The surface covered by the binder, on a metallophosphoesterase from Methanosarcinaceae, consisted of several loops and an adjoining helical edge. Tyrosines and arginines were prominent there, interspersed with aliphatic side chains. The binder, a 75-residue miniprotein, lay across this surface with its first and third helices. Nothing was measured at the bench: both the structures and the outcomes described here were computed.

Target sequence: MPDLRRFTELLDTAYELFNREEAVVYLNDPDVMFIGDIHGNLKALDLLLEFKESSGFETVVLLGDYVDRGRNSIAVLSTLFELKIVEPENIVLLRGNHESQEMNLRYGFYQELDLSDELLEAVNIVFEQLPVAAIVNKNIFCVHGGIPGTVAINEISKKDSFEYLWNDPSMKAGMSQSIRGIRPRCFGRDILSGFLQKNGLSLMIRGHSALKQGYKWWFGKDLLSLFSTPKYCGYHNKGAFATLRKDEIDIHTFGPSTYNEQYSLLSNLNELPEW

Starting binder sequence: MEPIKLDGDDDEKVKFIEGFHDDLSPLPLEKAEEAFRSFKEKYGEEMARDFADFFGDTLKEVNPKLYEIVRRILQ

In silico complex, binder last:
Amino acid sequence: MPDLRRFTELLDTAYELFNREEAVVYLNDPDVMFIGDIHGNLKALDLLLEFKESSGFETVVLLGDYVDRGRNSIAVLSTLFELKIVEPENIVLLRGNHESQEMNLRYGFYQELDLSDELLEAVNIVFEQLPVAAIVNKNIFCVHGGIPGTVAINEISKKDSFEYLWNDPSMKAGMSQSIRGIRPRCFGRDILSGFLQKNGLSLMIRGHSALKQGYKWWFGKDLLSLFSTPKYCGYHNKGAFATLRKDEIDIHTFGPSTYNEQYSLLSNLNELPEW
Amino acid sequence: MEPIKLDGDDDEKVKFIEGFHDDLSPLPLEKAEEAFRSFKEKYGEEMARDFADFFGDTLKEVNPKLYEIVRRILQ
Repeated sequence: MPDLRRFTELLDTAYELFNREEAVVYLNDPDVMFIGDIHGNLKALDLLLEFKESSGFETVVLLGDYVDRGRNSIAVLSTLFELKIVEPENIVLLRGNHESQEMNLRYGFYQELDLSDELLEAVNIVFEQLPVAAIVNKNIFCVHGGIPGTVAINEISKKDSFEYLWNDPSMKAGMSQSIRGIRPRCFGRDILSGFLQKNGLSLMIRGHSALKQGYKWWFGKDLLSLFSTPKYCGYHNKGAFATLRKDEIDIHTFGPSTYNEQYSLLSNLNELPEW
Repeated sequence: MEPIKLDGDDDEKVKFIEGFHDDLSPLPLEKAEEAFRSFKEKYGEEMARDFADFFGDTLKEVNPKLYEIVRRILQ
């Protein structure tokens, strides 16, 4: 059983930190690591944080979906909240659609909280204060899901964030119906291009979608989708994350590994695709 | 009646199955069973087994009665 006492003690401090952050966090750092969905995969998170330390990245944007599906959501959150407490200006934790009570009741986190309604409510009070998006170097927009249209950055709020957490890209032009439900929508290349141009941005980086290779470029190089947990449920996918360094975005992949290839995750990090 | 086949890669299948799981999970047990039977009829045996393979561990933990129904329907 994870240490619920330690986790509970972190919630008040975490709330205070996130409550002070705006809906959109602005970062200015030439060296940034971008991490997609974790979904309670502590082993994946540990590997990502090992890369952070060994490669010298101080600034990290985590795109959301820290909990549910996997077994170690409390440990993942505890690790991330502790990191945020120690380095509050360098660690950005964005809200995903799984940082919500409705999802936690249905996808495993509630069970990890020992079916405690009190803890579920307390952690979701913290989740509601997570920032919705980040802007890196006045150029890169980071969000868990997507956008509701060609909106201005100042329209983004914590209170009305649903589509930013739930939307997906689509090859279909305009805004379109999503298979995720009635409220989520899909946004096409034209919507994204309009959003980027209106706000003076060049790139969106998002999570939210399980991907066989752990990542996918959309619409040329205008959108990067990242998924950082390998072997998601029954899917035989890789995990991926991205780094910004020397004005270049590099993609790193890891897993699924075998027990005989302890270095395979790191070797995949060095095998970047040619453009 | 022929099952409806999805045209897409594995990533789109996973997103589709996640969407069905999202639709299924808030339903009362009887309605969830009806939805799963309808899903199997509409999309076929292979898709229904893919759903069960993807989310069986989640269902077993969160809704064990539905898990057993899904197993029984798929034998």

At the outset, binder helix 1 ran from the target's Leu211 and Tyr235, past Arg180 and Arg69, to Arg106 and Tyr107. Helix 3 lay alongside, reaching from the target's Tyr235 to Gln111. Each round made one or more replacements in the parent sequence, meaning the best design up to that point.

Round 1 changed valine 14 to isoleucine and lysine 15 to arginine, both in helix 1. The valine had rested against the target's Tyr235, and the lysine against Ile179 and Arg180. For this variant the predicted strength of binding shrank, and the parent sequence was kept. The variant could not be placed reliably on the target. Both replacements preserved chemical character while adding bulk, so a tight fit at either position may have been responsible.

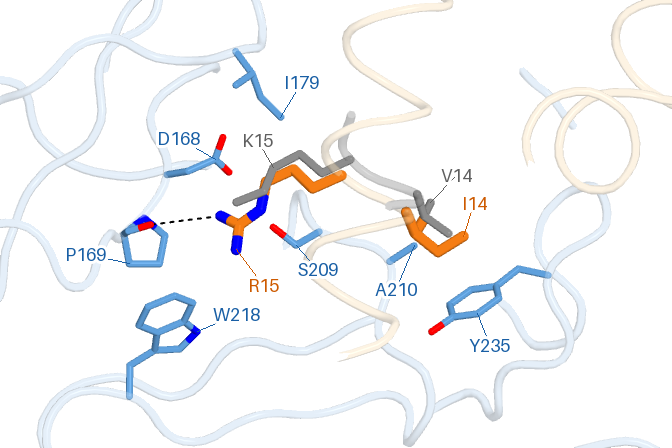
Valine 14 to isoleucine and lysine 15 to arginine, with old side chains in gray, new ones in orange, and target residues, including Asp168, Ile179 and Tyr235, in blue. Dashes in these pictures mark polar contacts in a single prediction; a bond that most other predictions lack is treated as absent in the text.

Round 2 changed glycine 8 to leucine, at a loop position that had no persistent contact with the target. The binder bearing this replacement was predicted to engage the target far more tightly than its parent did, and it became the parent sequence. Leu8 made no lasting contact either, although the binder's Lys15 now reached the target's Asp168 and its Phe16 eased away from Ile179. These shifts did not readily explain so large a gain. Leucine, being less flexible than glycine, may have steadied the loop leading into helix 1.

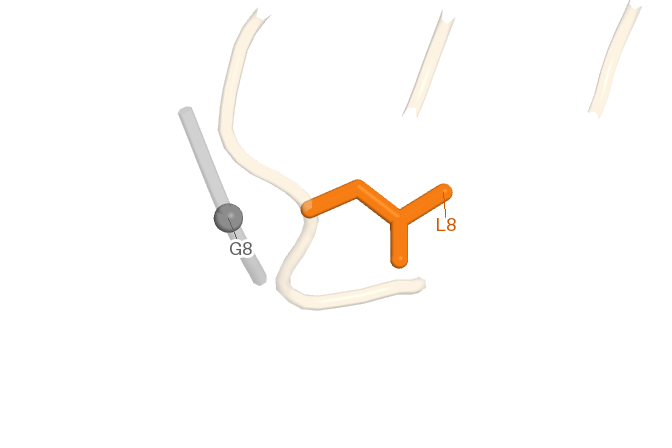
Glycine 8 to leucine, with no target residue near enough to be drawn.

Round 3 changed aspartate 10 to methionine, where helix 1 leaned on the target's Tyr235. The computed result was approximate parity with the parent sequence, which was retained. Methionine leaned on the same tyrosine, while contacts elsewhere were both gained and lost. The position apparently did not require a negative charge.

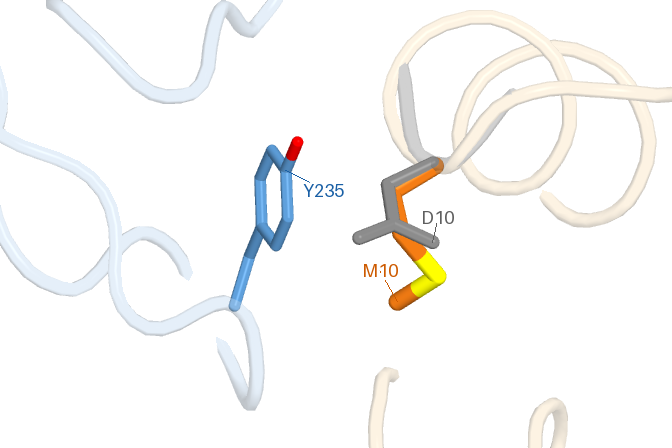
Aspartate 10 to methionine, beside the target's Tyr235.

Round 4 changed glutamate 18 to tryptophan. From the middle of helix 1, the glutamate had formed a salt bridge with the target's Arg180 and a hydrogen bond with Tyr232. The replacement seemed to hurt modelled binding severely and was dropped. No dependable bound arrangement emerged, probably because a bulky, neutral ring could not stand in for a carboxylate between these polar partners.

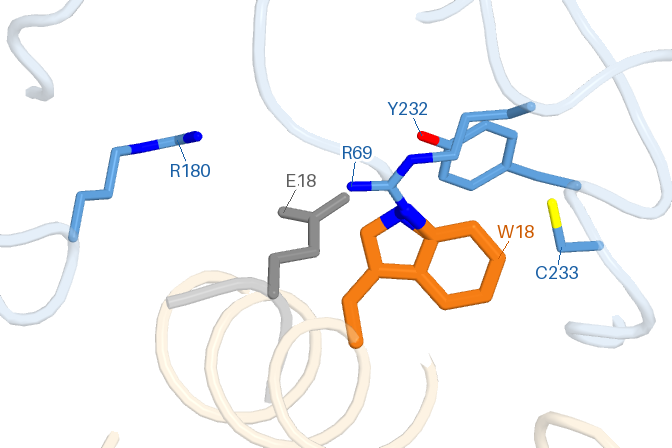
Glutamate 18 to tryptophan, among the target's Arg69, Arg180, Tyr232 and Cys233.

Round 5 changed phenylalanine 16 to isoleucine, histidine 21 to valine and serine 25 to tyrosine, all along helix 1. The phenylalanine had grazed the target's Ile179, the histidine had hydrogen-bonded to Arg69 and lain against Tyr107, and the serine had touched Arg106. Predicted binding strength fell sharply, and the parent sequence stood. The variant's position on the target was uncertain. Loss of the histidine's hydrogen bond or crowding by the tyrosine was plausible, but no single replacement could be blamed.

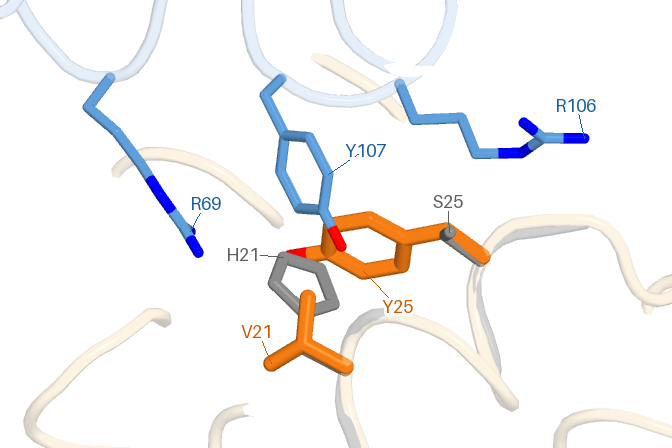
Histidine 21 to valine and serine 25 to tyrosine, overlaid on the parent's pose near the target's Arg69, Arg106 and Tyr107.

Round 6 changed glutamate 18 to phenylalanine, again at the helix 1 partner of the target's Arg180 and Tyr232. This binder was expected to hold the target far less tightly than the parent sequence did, and it was set aside. It yielded no trustworthy complex. That a smaller ring also fared badly suggested that the missing carboxylate mattered, although crowding could not be excluded.

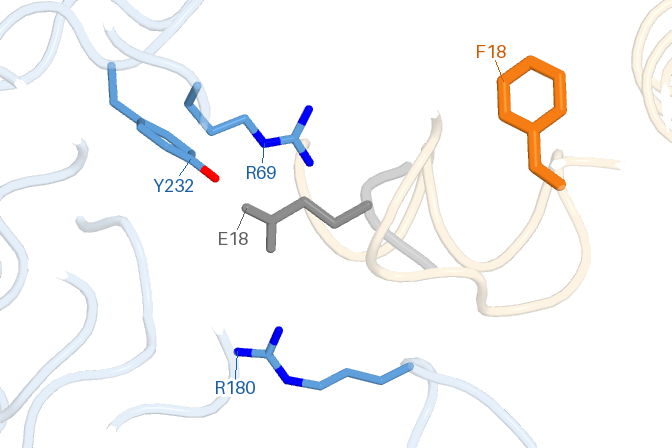
Glutamate 18 to phenylalanine, overlaid on the parent's pose with the target's Arg69, Arg180 and Tyr232.

Round 7 changed phenylalanine 54 to glutamate in helix 3. The phenylalanine had covered the target's loop from Tyr232 to Tyr235, with a hydrogen bond between its backbone and that of Gly234. The prediction was a large loss relative to the parent sequence, which remained in place. The binder found no well-defined seat. Glutamate presumably offered too little nonpolar surface to this loop and was costly to withdraw from water.

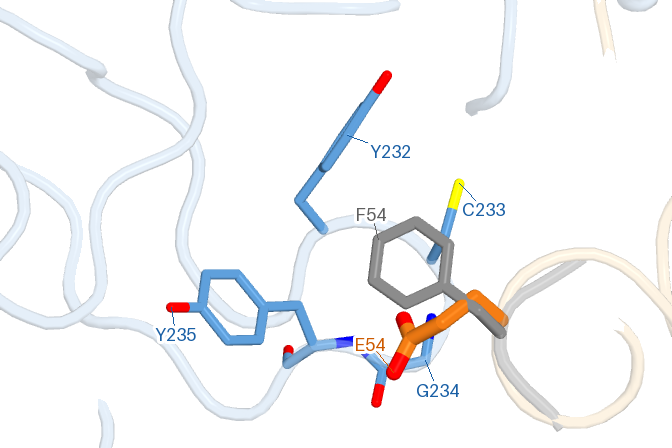
Phenylalanine 54 to glutamate, superimposed on the parent's pose against the target's Tyr232, Cys233, Gly234 and Tyr235.

Round 8 changed aspartate 10 to glutamate and aspartate 22 to phenylalanine, toward opposite ends of helix 1. The former had touched the target's Tyr235, and the latter had hydrogen-bonded to Tyr107 through both side chain and backbone. The pair appeared to help predicted binding and was carried forward. Glu10 kept the tyrosine contact and added a salt bridge to the target's Lys212, while Phe22 settled against Met103, Tyr107 and Trp166. Elsewhere, the binder's Glu18 gained a salt bridge to Arg69, and its Lys15 lost contact with Asp168 and Arg180. Covering a nonpolar patch with a ring was a likely benefit, though the longer acid may also have contributed.

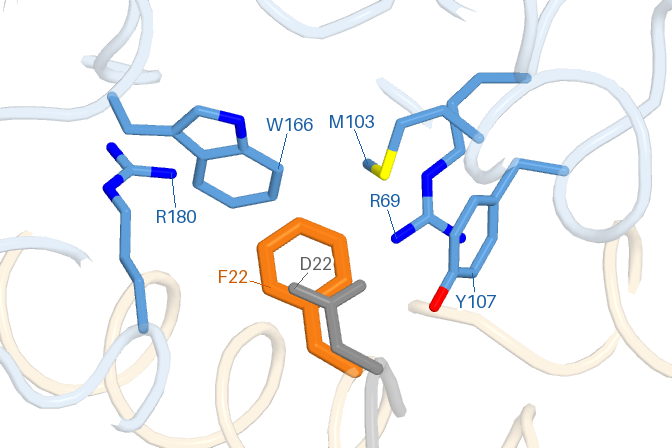
Aspartate 22 to phenylalanine, with target residues including Met103, Tyr107 and Trp166.

Round 9 changed glutamate 10 back to aspartate and serine 25 to valine in helix 1, and phenylalanine 55 to glutamate in helix 3. On the target, the outgoing glutamate had met Lys212 and Tyr235, the serine Arg106 and Tyr107, and the phenylalanine Arg69 and Cys233. The computed strength of binding grew, and this variant became the parent sequence. Asp10 gave up the salt bridge to the target's Lys212, Val25 lay against Arg106 without the serine's hydrogen bond to Tyr107, and Glu55 formed a salt bridge with Arg69. The binder's Lys15 also regained Asp168 and Arg180, while its His21 released Arg69. Pairing an acid with that arginine was an attractive explanation, but it was not tested alone.

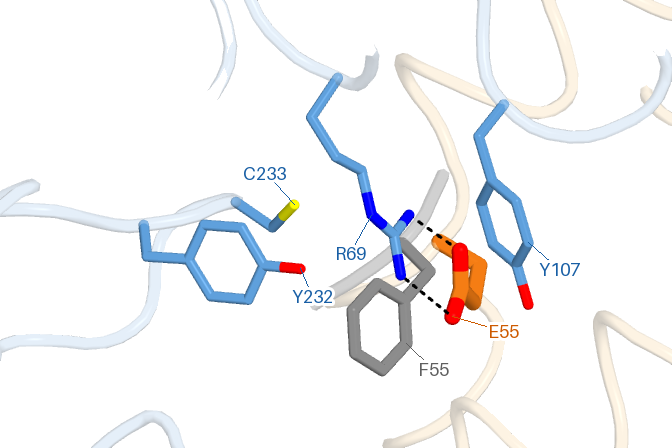
Phenylalanine 55 to glutamate, near the target's Arg69, Tyr107, Tyr232 and Cys233.

Round 10 changed aspartate 11 to valine. Early in helix 1, the aspartate had sat against the target's Leu211 and hydrogen-bonded to Tyr235 and the backbone of Lys212. The binder bearing valine was predicted to engage the target much more weakly than the parent sequence did, and it was not kept. Its contacts could not be assigned with confidence. A valine side chain cannot form hydrogen bonds, so this end of the helix probably lost an anchor.

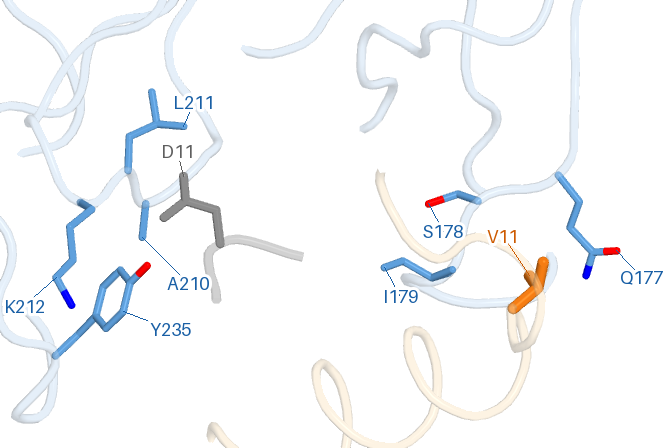
Aspartate 11 to valine, overlaid on the parent's pose near the target's Leu211, Lys212 and Tyr235.

Round 11 changed aspartate 10 to asparagine and glycine 19 to alanine in helix 1. The aspartate had rested on the target's Tyr235, and the glycine had only brushed Arg180. The modelled result was a large loss, leaving the parent sequence unchanged. No reliable complex was available to explain it. Since position 10 had tolerated methionine, suspicion fell on the alanine's added methyl group near the arginine, although the replacements were not separated.

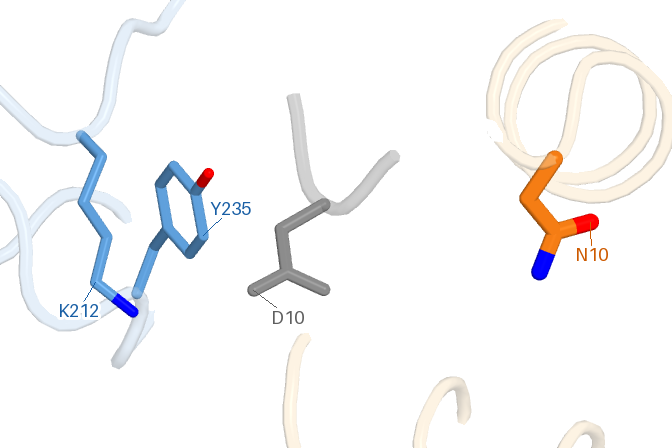
Aspartate 10 to asparagine, superimposed on the parent's pose beside the target's Lys212 and Tyr235.

Round 12 changed threonine 58 to glutamate and valine 62 to asparagine in helix 3. The threonine had hydrogen-bonded to the target's Arg69 and touched Tyr107, and the valine had nestled among Arg106, Tyr107 and Gln111. Together they seemed to hurt predicted binding badly, and neither was retained. Glu58 only skimmed the target, Asn62 kept Gln111 alone, and the binder's Glu61 lost that glutamine. New contacts between its Phe54 and the target's Gly234 evidently did not compensate. The original branched side chains probably fitted better around Tyr107.

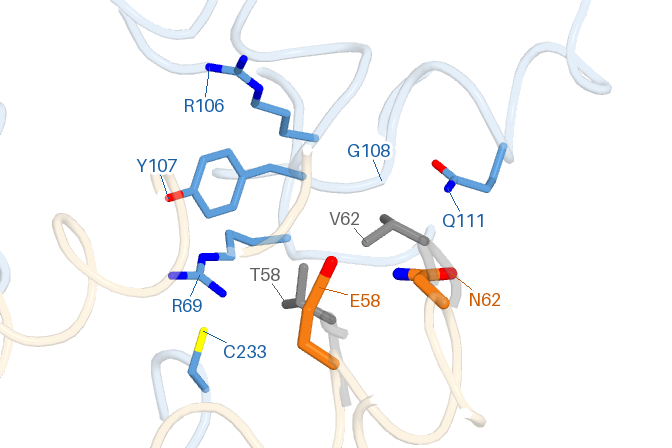
Threonine 58 to glutamate and valine 62 to asparagine, facing the target's Arg69, Arg106, Tyr107 and Gln111.

Round 13 changed glutamate 18 to tryptophan in the current parent sequence, where the glutamate bridged the target's Arg69 and Arg180 and hydrogen-bonded to Tyr232 and, through its backbone, Tyr107. Expected binding strength shrank greatly, and the variant was discarded. As before, its placement was unresolved. The intervening replacements had apparently not relieved the need for an acid here.

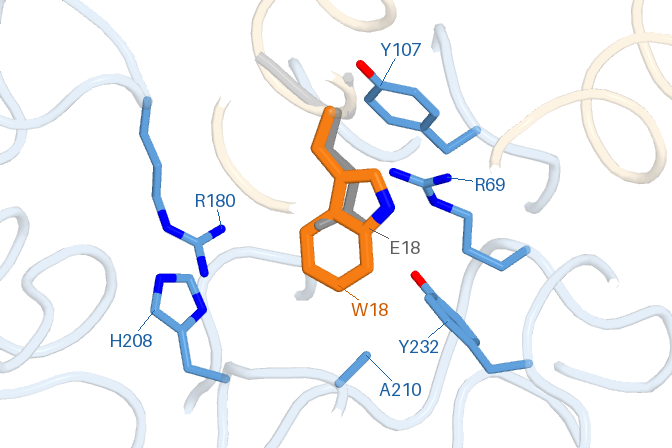
Glutamate 18 to tryptophan, surrounded by the target's Arg69, Tyr107, Arg180 and Tyr232.

Round 14 changed aspartate 11 to tryptophan in helix 1 and threonine 58 to glutamate in helix 3. The aspartate had engaged the target's Leu211, Lys212 and Tyr235, and the threonine Arg69 and Tyr107. This binder was computed to hold the target far less tightly than the parent sequence, which was kept. No credible bound structure resulted. Both positions had figured in earlier losses, and either replacement could have broken useful hydrogen bonds.

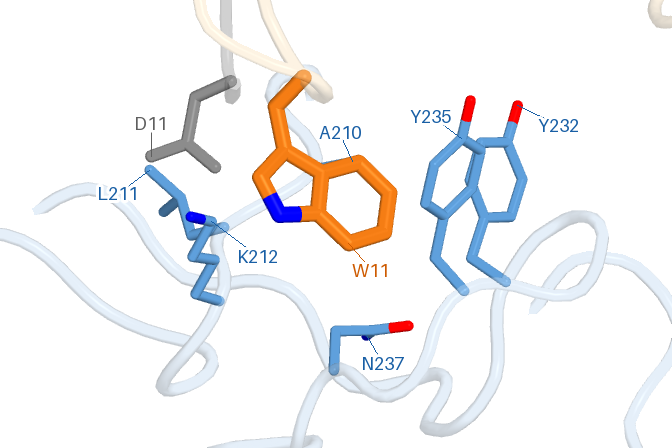
Aspartate 11 to tryptophan, near the target's Leu211, Lys212, Tyr232 and Tyr235.

The best design overall came from round 9. It differed from the start by glycine 8 to leucine, aspartate 22 to phenylalanine, serine 25 to valine and phenylalanine 55 to glutamate. Its interface was modelled with confidence, and its predicted binding was far better than that of the starting binder.

Final binder sequence: MEPIKLDLDDDEKVKFIEGFHFDLVPLPLEKAEEAFRSFKEKYGEEMARDFADFEGDTLKEVNPKLYEIVRRILQ

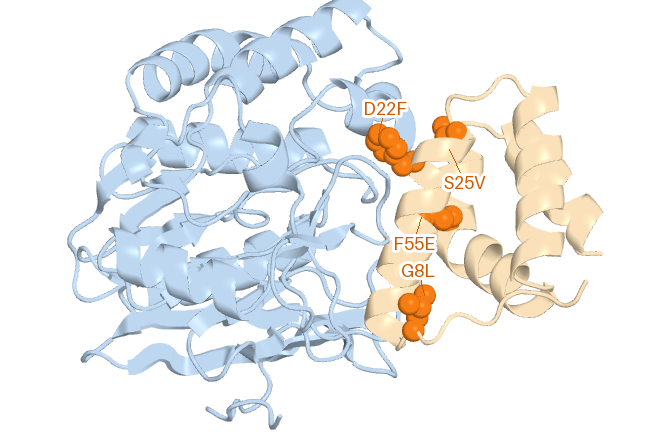
The whole final complex, with the target in pale blue, the binder in pale orange, and side chains that differ from the start as orange spheres.

Taken together, the predictions favored a binder with well-placed acids: Glu18 between the target's Arg69 and Arg180, and Asp11 against Tyr235 and the Lys212 backbone. They also favored an aromatic ring at binder position 54, over the target's Tyr232 and Cys233, and leucine rather than glycine at position 8, outside the contact surface. On the evidence of combined replacements only, they preferred a ring at position 22 against the target's Met103 and Trp166, an acid at 55 beside Arg69, and compact side chains at 25, 58 and 62 around Arg106 and Tyr107. Position 10 allowed some latitude. The changes to avoid were nonpolar or aromatic side chains at 11 and 18, an acid at 54 and, less certainly, removal of His21 or added bulk at 14, 15 and 19.